# Designing a minibinder for Tylenchina riboflavin kinase

The target is riboflavin kinase from Tylenchina: MTLSTNAIADSATKLLPYFFRGKVVYGFGRGGKKLNCPTANLEPATVVLLPNEFPNGVYAGFAKVDKSELYPMVMSVGYNPHFNNEKKTLEVHILKEFDNDFYDSVVEAVALEYIRPMQSFTSLGELIDAIESDKDSARSTMNAARLVEYQNHSFFSS

The starting binder is: MNEAVREAVERILRRFRRGNSPERVARELEDFIDEIRALARSNIDPTMRRLARELIEELEEVLEELRRR

Structure prediction before any mutation:
Amino acid sequence: MTLSTNAIADSATKLLPYFFRGKVVYGFGRGGKKLNCPTANLEPATVVLLPNEFPNGVYAGFAKVDKSELYPMVMSVGYNPHFNNEKKTLEVHILKEFDNDFYDSVVEAVALEYIRPMQSFTSLGELIDAIESDKDSARSTMNAARLVEYQNHSFFSS
Amino acid sequence: MNEAVREAVERILRRFRRGNSPERVARELEDFIDEIRALARSNIDPTMRRLARELIEELEEVLEELRRR
């Protein structure tokens, strides 16, 4: 057993559940608009509220976009290596294929489980595997009973 | 195109084309591109970031082709 592995998981657990809300920011690589199945980059104001001691890594939880239903999500917390490690990054991927585009949308979310630390990949195959493994972990841990519990939570009842 | 990128494109497309309409493939591909971009942005070393960017560029070309149909 390594202390760093247990310490990271313990530190993350102390900060969960973590509820947050924020506007989605688009990347411009695909026409500058939010698309059907977003990996949401949240606006800086939301990211700044994330505690500095919040461990970097990948988390599972639930999220919704605007007035949608609540769905499982994968959340990534990291630092941008090009900004002096002063700012965390917060990416949310909702495990739902939406039929419509999102514009100026608000994501409301709760992180519930720490899945893994951030990972260095040695191949594109490993990167692809990690994307799928994270989604599978989120689907299995964000079960129906938990969905009902959080769907009724006052944070999401507006 | 880098051979690793070519193999990755083929793997991703094989995954999404199973019995799906071009419209569904396009939506799933957009989502997957976003996930690659997110992982590449945060914590992947510079070599992997370059490979991921190249992969994204190739997948975006495929996405553009699917939307022209």

All structures and binding effects described here are predicted by computation, and none is measured.

## The first two helices and the loop after helix 2

What does A38G do in the binder's helix 2? Predicted binding stays level with the starting design, which remains the baseline until an edit improves on it. Ala38 only grazes the target's Thr39 and Glu91, and glycine just brushes Glu91. Binder Leu39 also loses its packing against target Leu127, at no apparent cost.

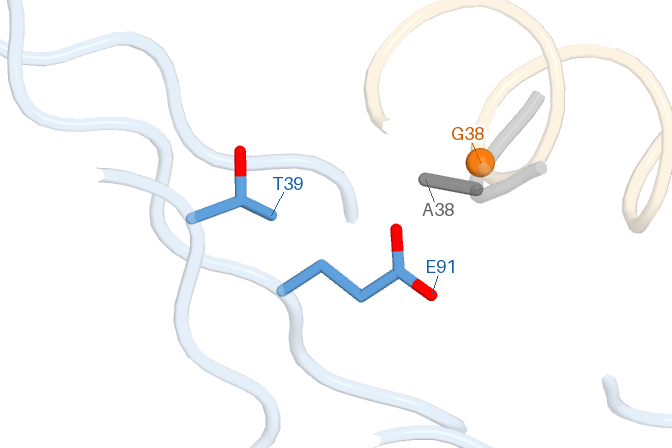
A38G beside target Thr39 and Glu91, with the old side chain gray, the new one orange and target residues blue. Throughout, dashed lines are the polar contacts of just the one model drawn; the discussion ignores those that don't recur across predictions.

How does R15N fare in helix 1? It is expected to neither help nor hurt. Arg15 rests against the target's Glu132 in a salt bridge, while asparagine offers a hydrogen bond instead, so a neutral polar partner seems sufficient.

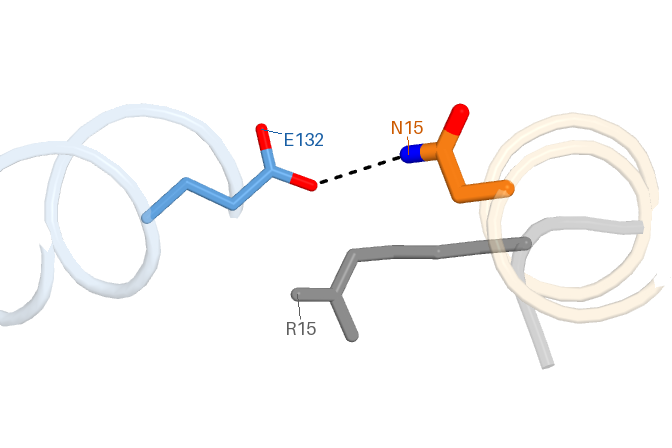
R15N next to target Glu132.

What comes of N43D, in the loop after helix 2? Binding is predicted to stay about the same. Asn43 skims the target's Gln119 and Ser120, and aspartate skims Tyr79 and Pro81, exchanging one marginal arrangement for another.

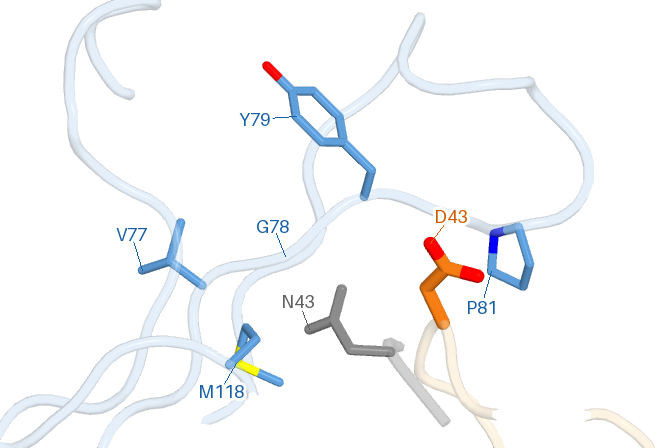
N43D with target Tyr79, Pro81 and Met118.

Does the charge reversal D45R matter in that loop? By the score, it is a tie. Asp45 hardly reaches the target's Phe121, whereas arginine hydrogen-bonds to Ser120. Such a bond may gain little because it replaces bonds to water.

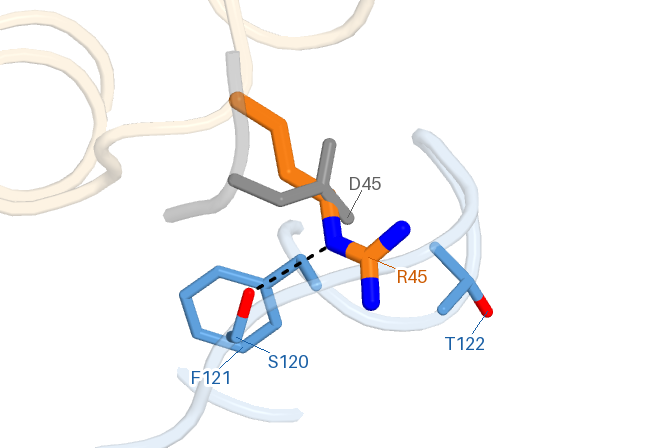
D45R near target Ser120, Phe121 and Thr122.

And I44G, next door? It leaves predicted binding essentially unchanged. Neither isoleucine nor glycine holds a lasting contact with the target in this baseline.

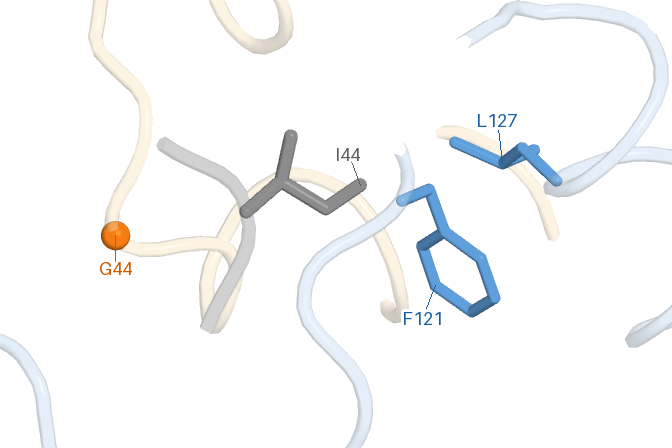
I44G with target Phe121 and Leu127.

What happens with I12L in helix 1? The binder is expected to hold about as well as before. Both isomers pack against the target's Ile128, suggesting that this hydrophobic contact tolerates different branching.

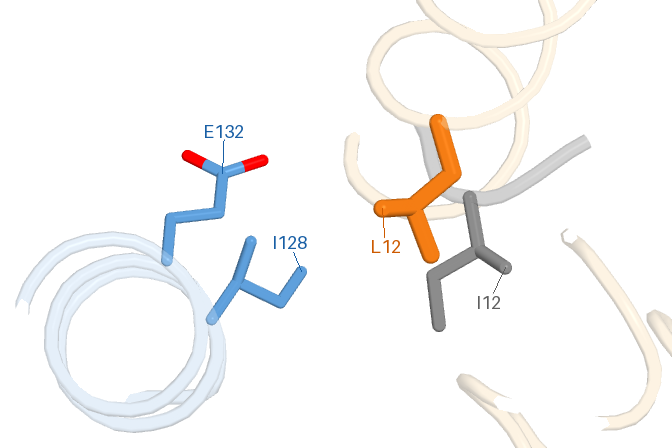
I12L beside target Ile128 and Glu132.

How does S42Y, at the end of helix 2, compare? This design is predicted to bind more tightly and becomes the baseline. Ser42 scarcely reaches the target's Tyr79 and Met118. Tyrosine packs against both, as well as Ser76 and Gly78, and hydrogen-bonds to Thr89. Binder Asn43 also gains a hydrogen bond to target Ser120. The large ring probably fills space that serine leaves empty, while carrying a polar tip to the target's strands.

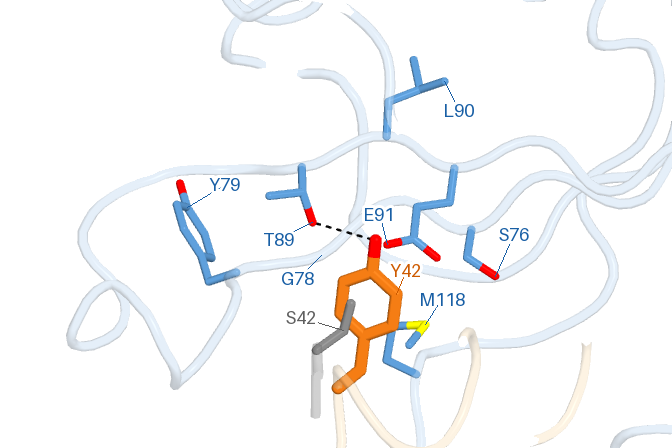
S42Y among target Ser76, Gly78, Tyr79, Thr89 and Met118.

## Along the target helix from Leu124 to Lys135

What does M48H do in the binder's helix 3? It is predicted to impair binding severely and is dropped. Met48 lies across the target's Phe121, Thr122, Ser123 and Leu124. With histidine, the binder cannot be placed reliably, so there are no new contacts to compare. A rigid, polar ring may be a poor substitute for a flexible hydrophobic chain here.

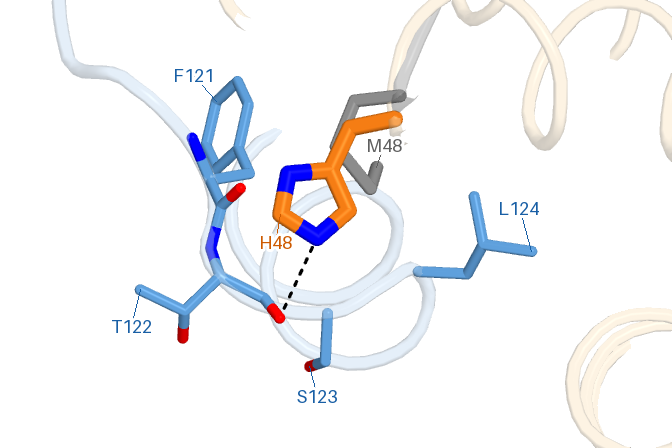
M48H with target Phe121, Thr122, Ser123 and Leu124.

What about I36M in helix 2? The design is predicted to bind far more weakly, so Ile36 stays. Both side chains pack against the target's Leu127 and Ile131. Elsewhere, binder Arg11 loses its salt bridge to target Glu132, and binder Glu35 its hydrogen bond to target His93. Methionine's shape may shift how the helices sit, but the contacts do not explain so large a drop.

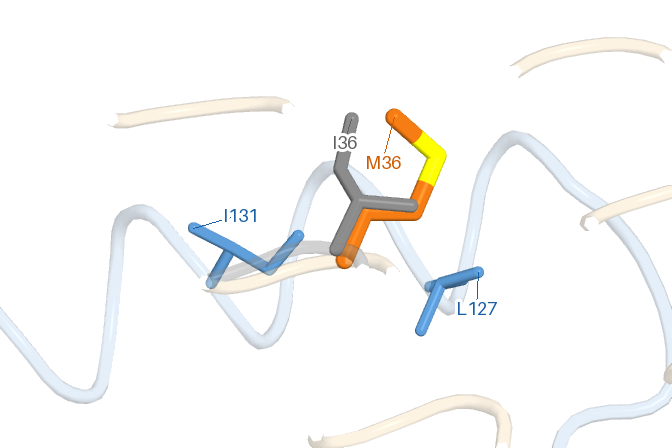
I36M against target Leu127 and Ile131.

Does shortening a helix 1 side chain with I12V change anything? Predicted binding holds steady. Valine keeps isoleucine's packing against the target's Ile128. The salt bridge from binder Arg11 to target Glu132 disappears here too, which suggests it is dispensable.

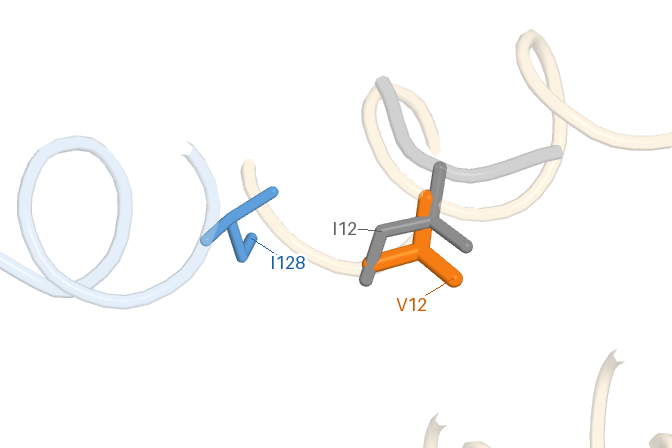
I12V next to target Ile128.

How does D31R fare in helix 2? It is on a par with the baseline by the score. Asp31 hydrogen-bonds to the target's His93 and pairs with Lys135. Arginine gives up both for a hydrogen bond to the backbone of target Ile94, which may compensate.

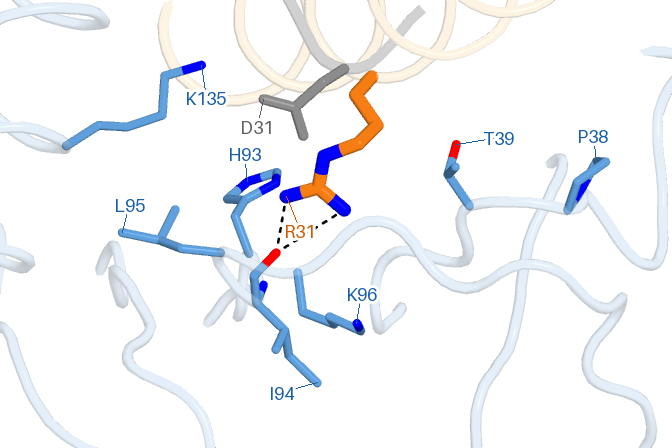
D31R near target His93, Ile94 and Lys135.

## From the end of helix 2 into helix 3

What follows from N43P in the binder's loop? It is expected to hurt and is not kept. Asn43 packs against the target's Ser120 and hydrogen-bonds to both that residue and the Phe121 backbone. Proline manages only a bond from its own backbone to Ser120. Losing the amide's contacts, stiffening the loop, or both could be responsible.

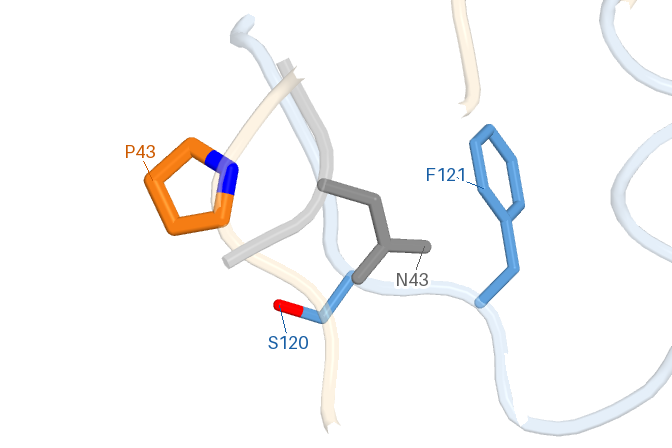
N43P beside target Ser120 and Phe121.

What if Y42K replaces the tyrosine? Binding is predicted to be about equal, and Tyr42 stays. Lysine loses the packing against the target's Ser76 and Tyr79, but retains Gly78, Met118 and the Thr89 hydrogen bond, and adds a salt bridge to Glu91. Taken with the serine round, this suggests that reach and a polar tip matter more than aromaticity.

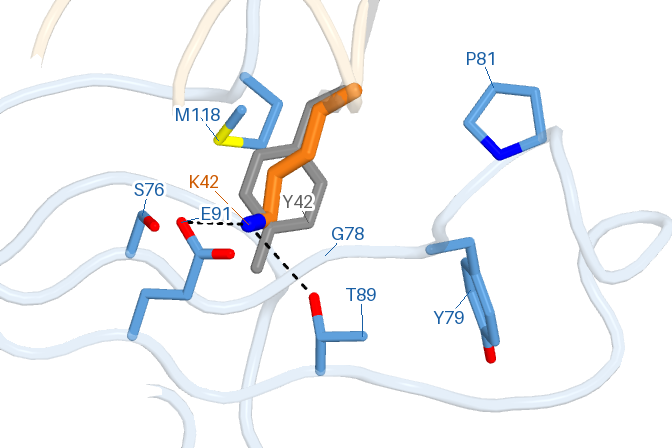
Y42K among target Gly78, Thr89, Glu91 and Met118.

Does E60K in helix 3 have an effect? No real change in binding is predicted. Neither residue engages the target steadily. Binder Arg67 comes near the similarly charged target Lys33, and binder Asn43 loses its hydrogen bond to target Ser120, without evident penalty.

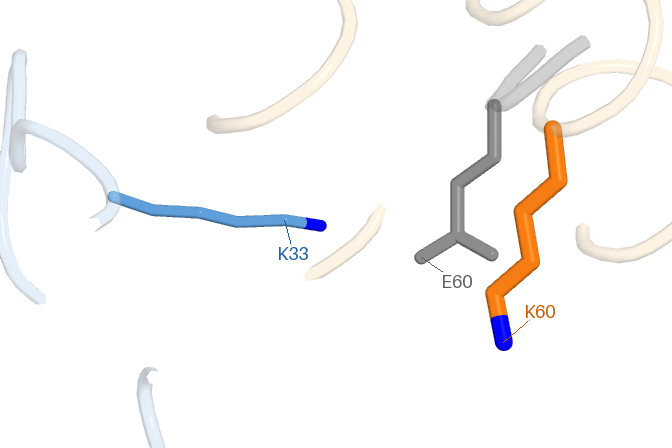
E60K with target Lys33.

## The middle of helix 2 and neighbouring helix 1

How does E35F turn out in helix 2? It is predicted to improve binding and joins S42Y in the baseline. Glu35 packs against the target's His93, Ile131 and Lys135, with a hydrogen bond to His93 and a salt bridge to Lys135. Phenylalanine forfeits those polar bonds but extends the packing to Val74 and Leu95. Covering this largely hydrophobic patch appears to outweigh the losses, which include binder Asn43's hydrogen bond to target Ser120.

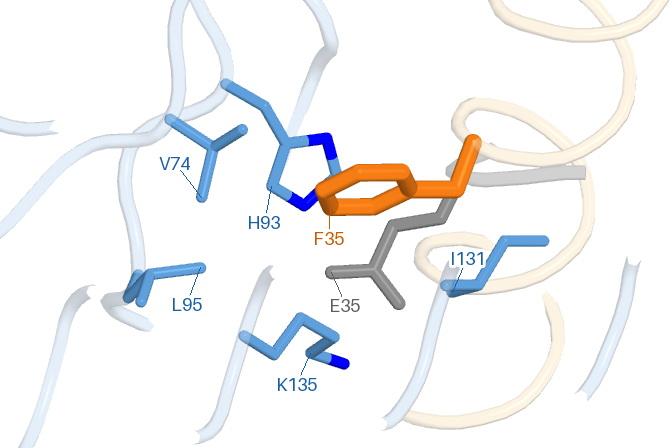
E35F among target Val74, His93, Leu95, Ile131 and Lys135.

What does R11K do in helix 1? It is expected to make little difference. Arg11 packs against the target's Ile128 and forms salt bridges with Asp129 and Glu132. Lysine keeps all but the Glu132 bridge, which again looks optional.

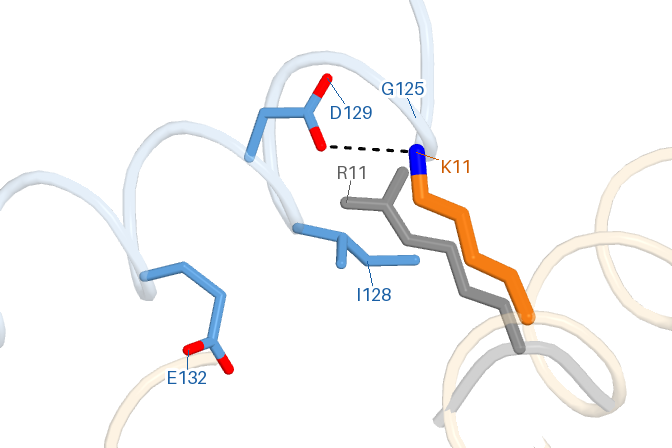
R11K near target Ile128, Asp129 and Glu132.

What happens when L39E puts a charge into helix 2? The design is predicted to bind more tightly, and the edit enters the baseline. Leu39 packs against the target's Phe121, Leu127 and Ile131. Glutamate keeps Leu127 and forms a salt bridge with target Arg116, which plausibly outweighs its closeness to the negatively charged Asp134.

Other shifts may contribute. Binder Asp34 gains a hydrogen bond to target Thr39, and binder Tyr42 gains packing against target Ser76, while binder Ile36 leaves target Ile131. Binder Arg11 moves from target Ile128 to Gly125 and releases Glu132.

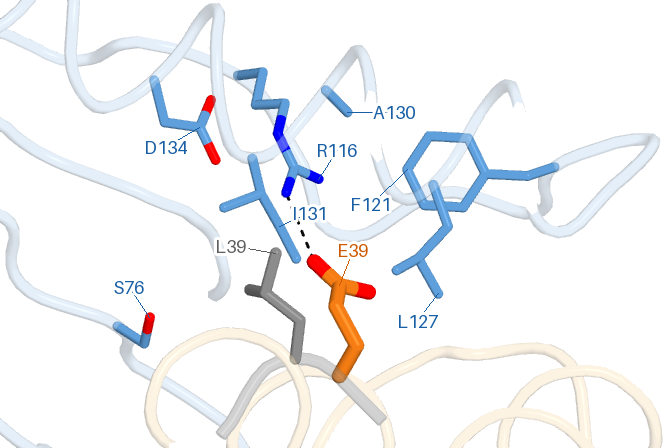
L39E with target Arg116, Phe121, Leu127, Ile131 and Asp134.

Does E28K, earlier in helix 2, alter the picture? Predicted binding is much the same, and neither side chain has a stable target partner. Binder Arg11 trades packing against target Gly125 for a hydrogen bond to its backbone and contact with Ile128. Binder Asp34 loses its bond to target Thr39, and binder Met48 its contact with target Ser123.

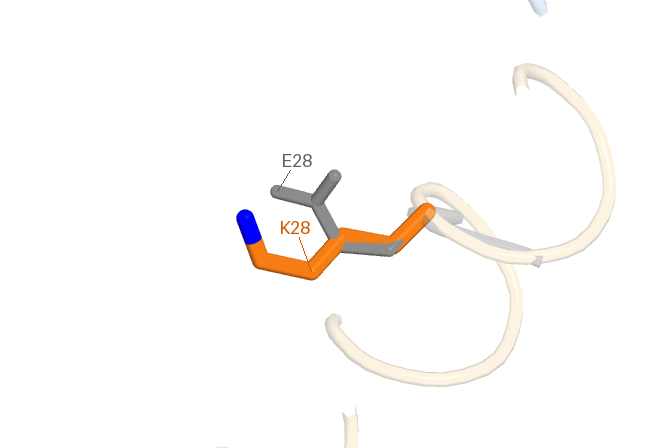
E28K, with no target residue close enough to draw.

And L13I in helix 1? It matches the baseline by the score. Neither isomer makes lasting contact with the target, and binder Arg11 merely slips off target Gly125.

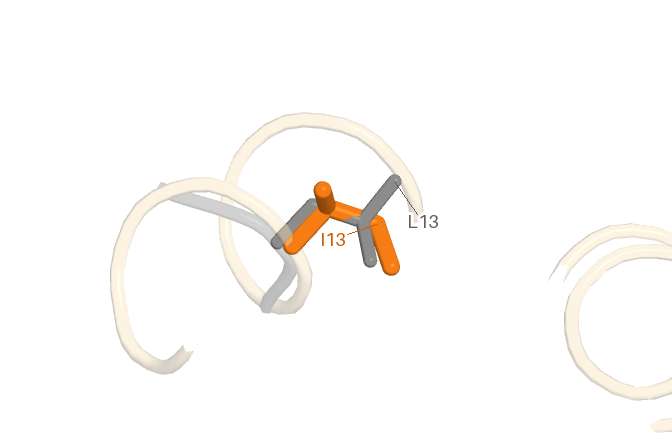
L13I, with no target residue within drawing range.

## The interface as a whole

The best design carries E35F+L39E+S42Y and is predicted to bind far more tightly than the start, with a confidently modelled interface: MNEAVREAVERILRRFRRGNSPERVARELEDFIDFIRAEARYNIDPTMRRLARELIEELEEVLEELRRR

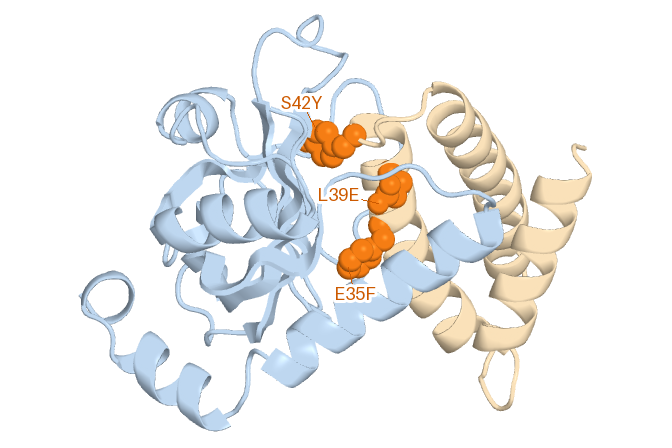
The final complex, with the target pale blue, the binder pale orange and side chains that differ from the start as orange spheres.

What does this target want from a binder? The predictions favor a helix 2 that matches each patch it crosses. Binder position 35 suits a large hydrophobic ring against target Val74, Leu95 and Ile131. Position 39 suits an acidic side chain that reaches target Arg116. Position 42 suits a long residue with a polar tip, tyrosine or lysine, that meets target Gly78, Met118 and Thr89.

The predictions also favor keeping binder Met48 against the target loop around Phe121, along with binder Ile36. Helix 1 is more forgiving: isoleucine, leucine or valine serves at position 12, arginine or lysine at 11, and arginine or asparagine at 15. Edits to residues without steady target contacts bring no predicted gain. The substitutions to avoid are histidine at 48, methionine at 36 and, less severely, proline at 43.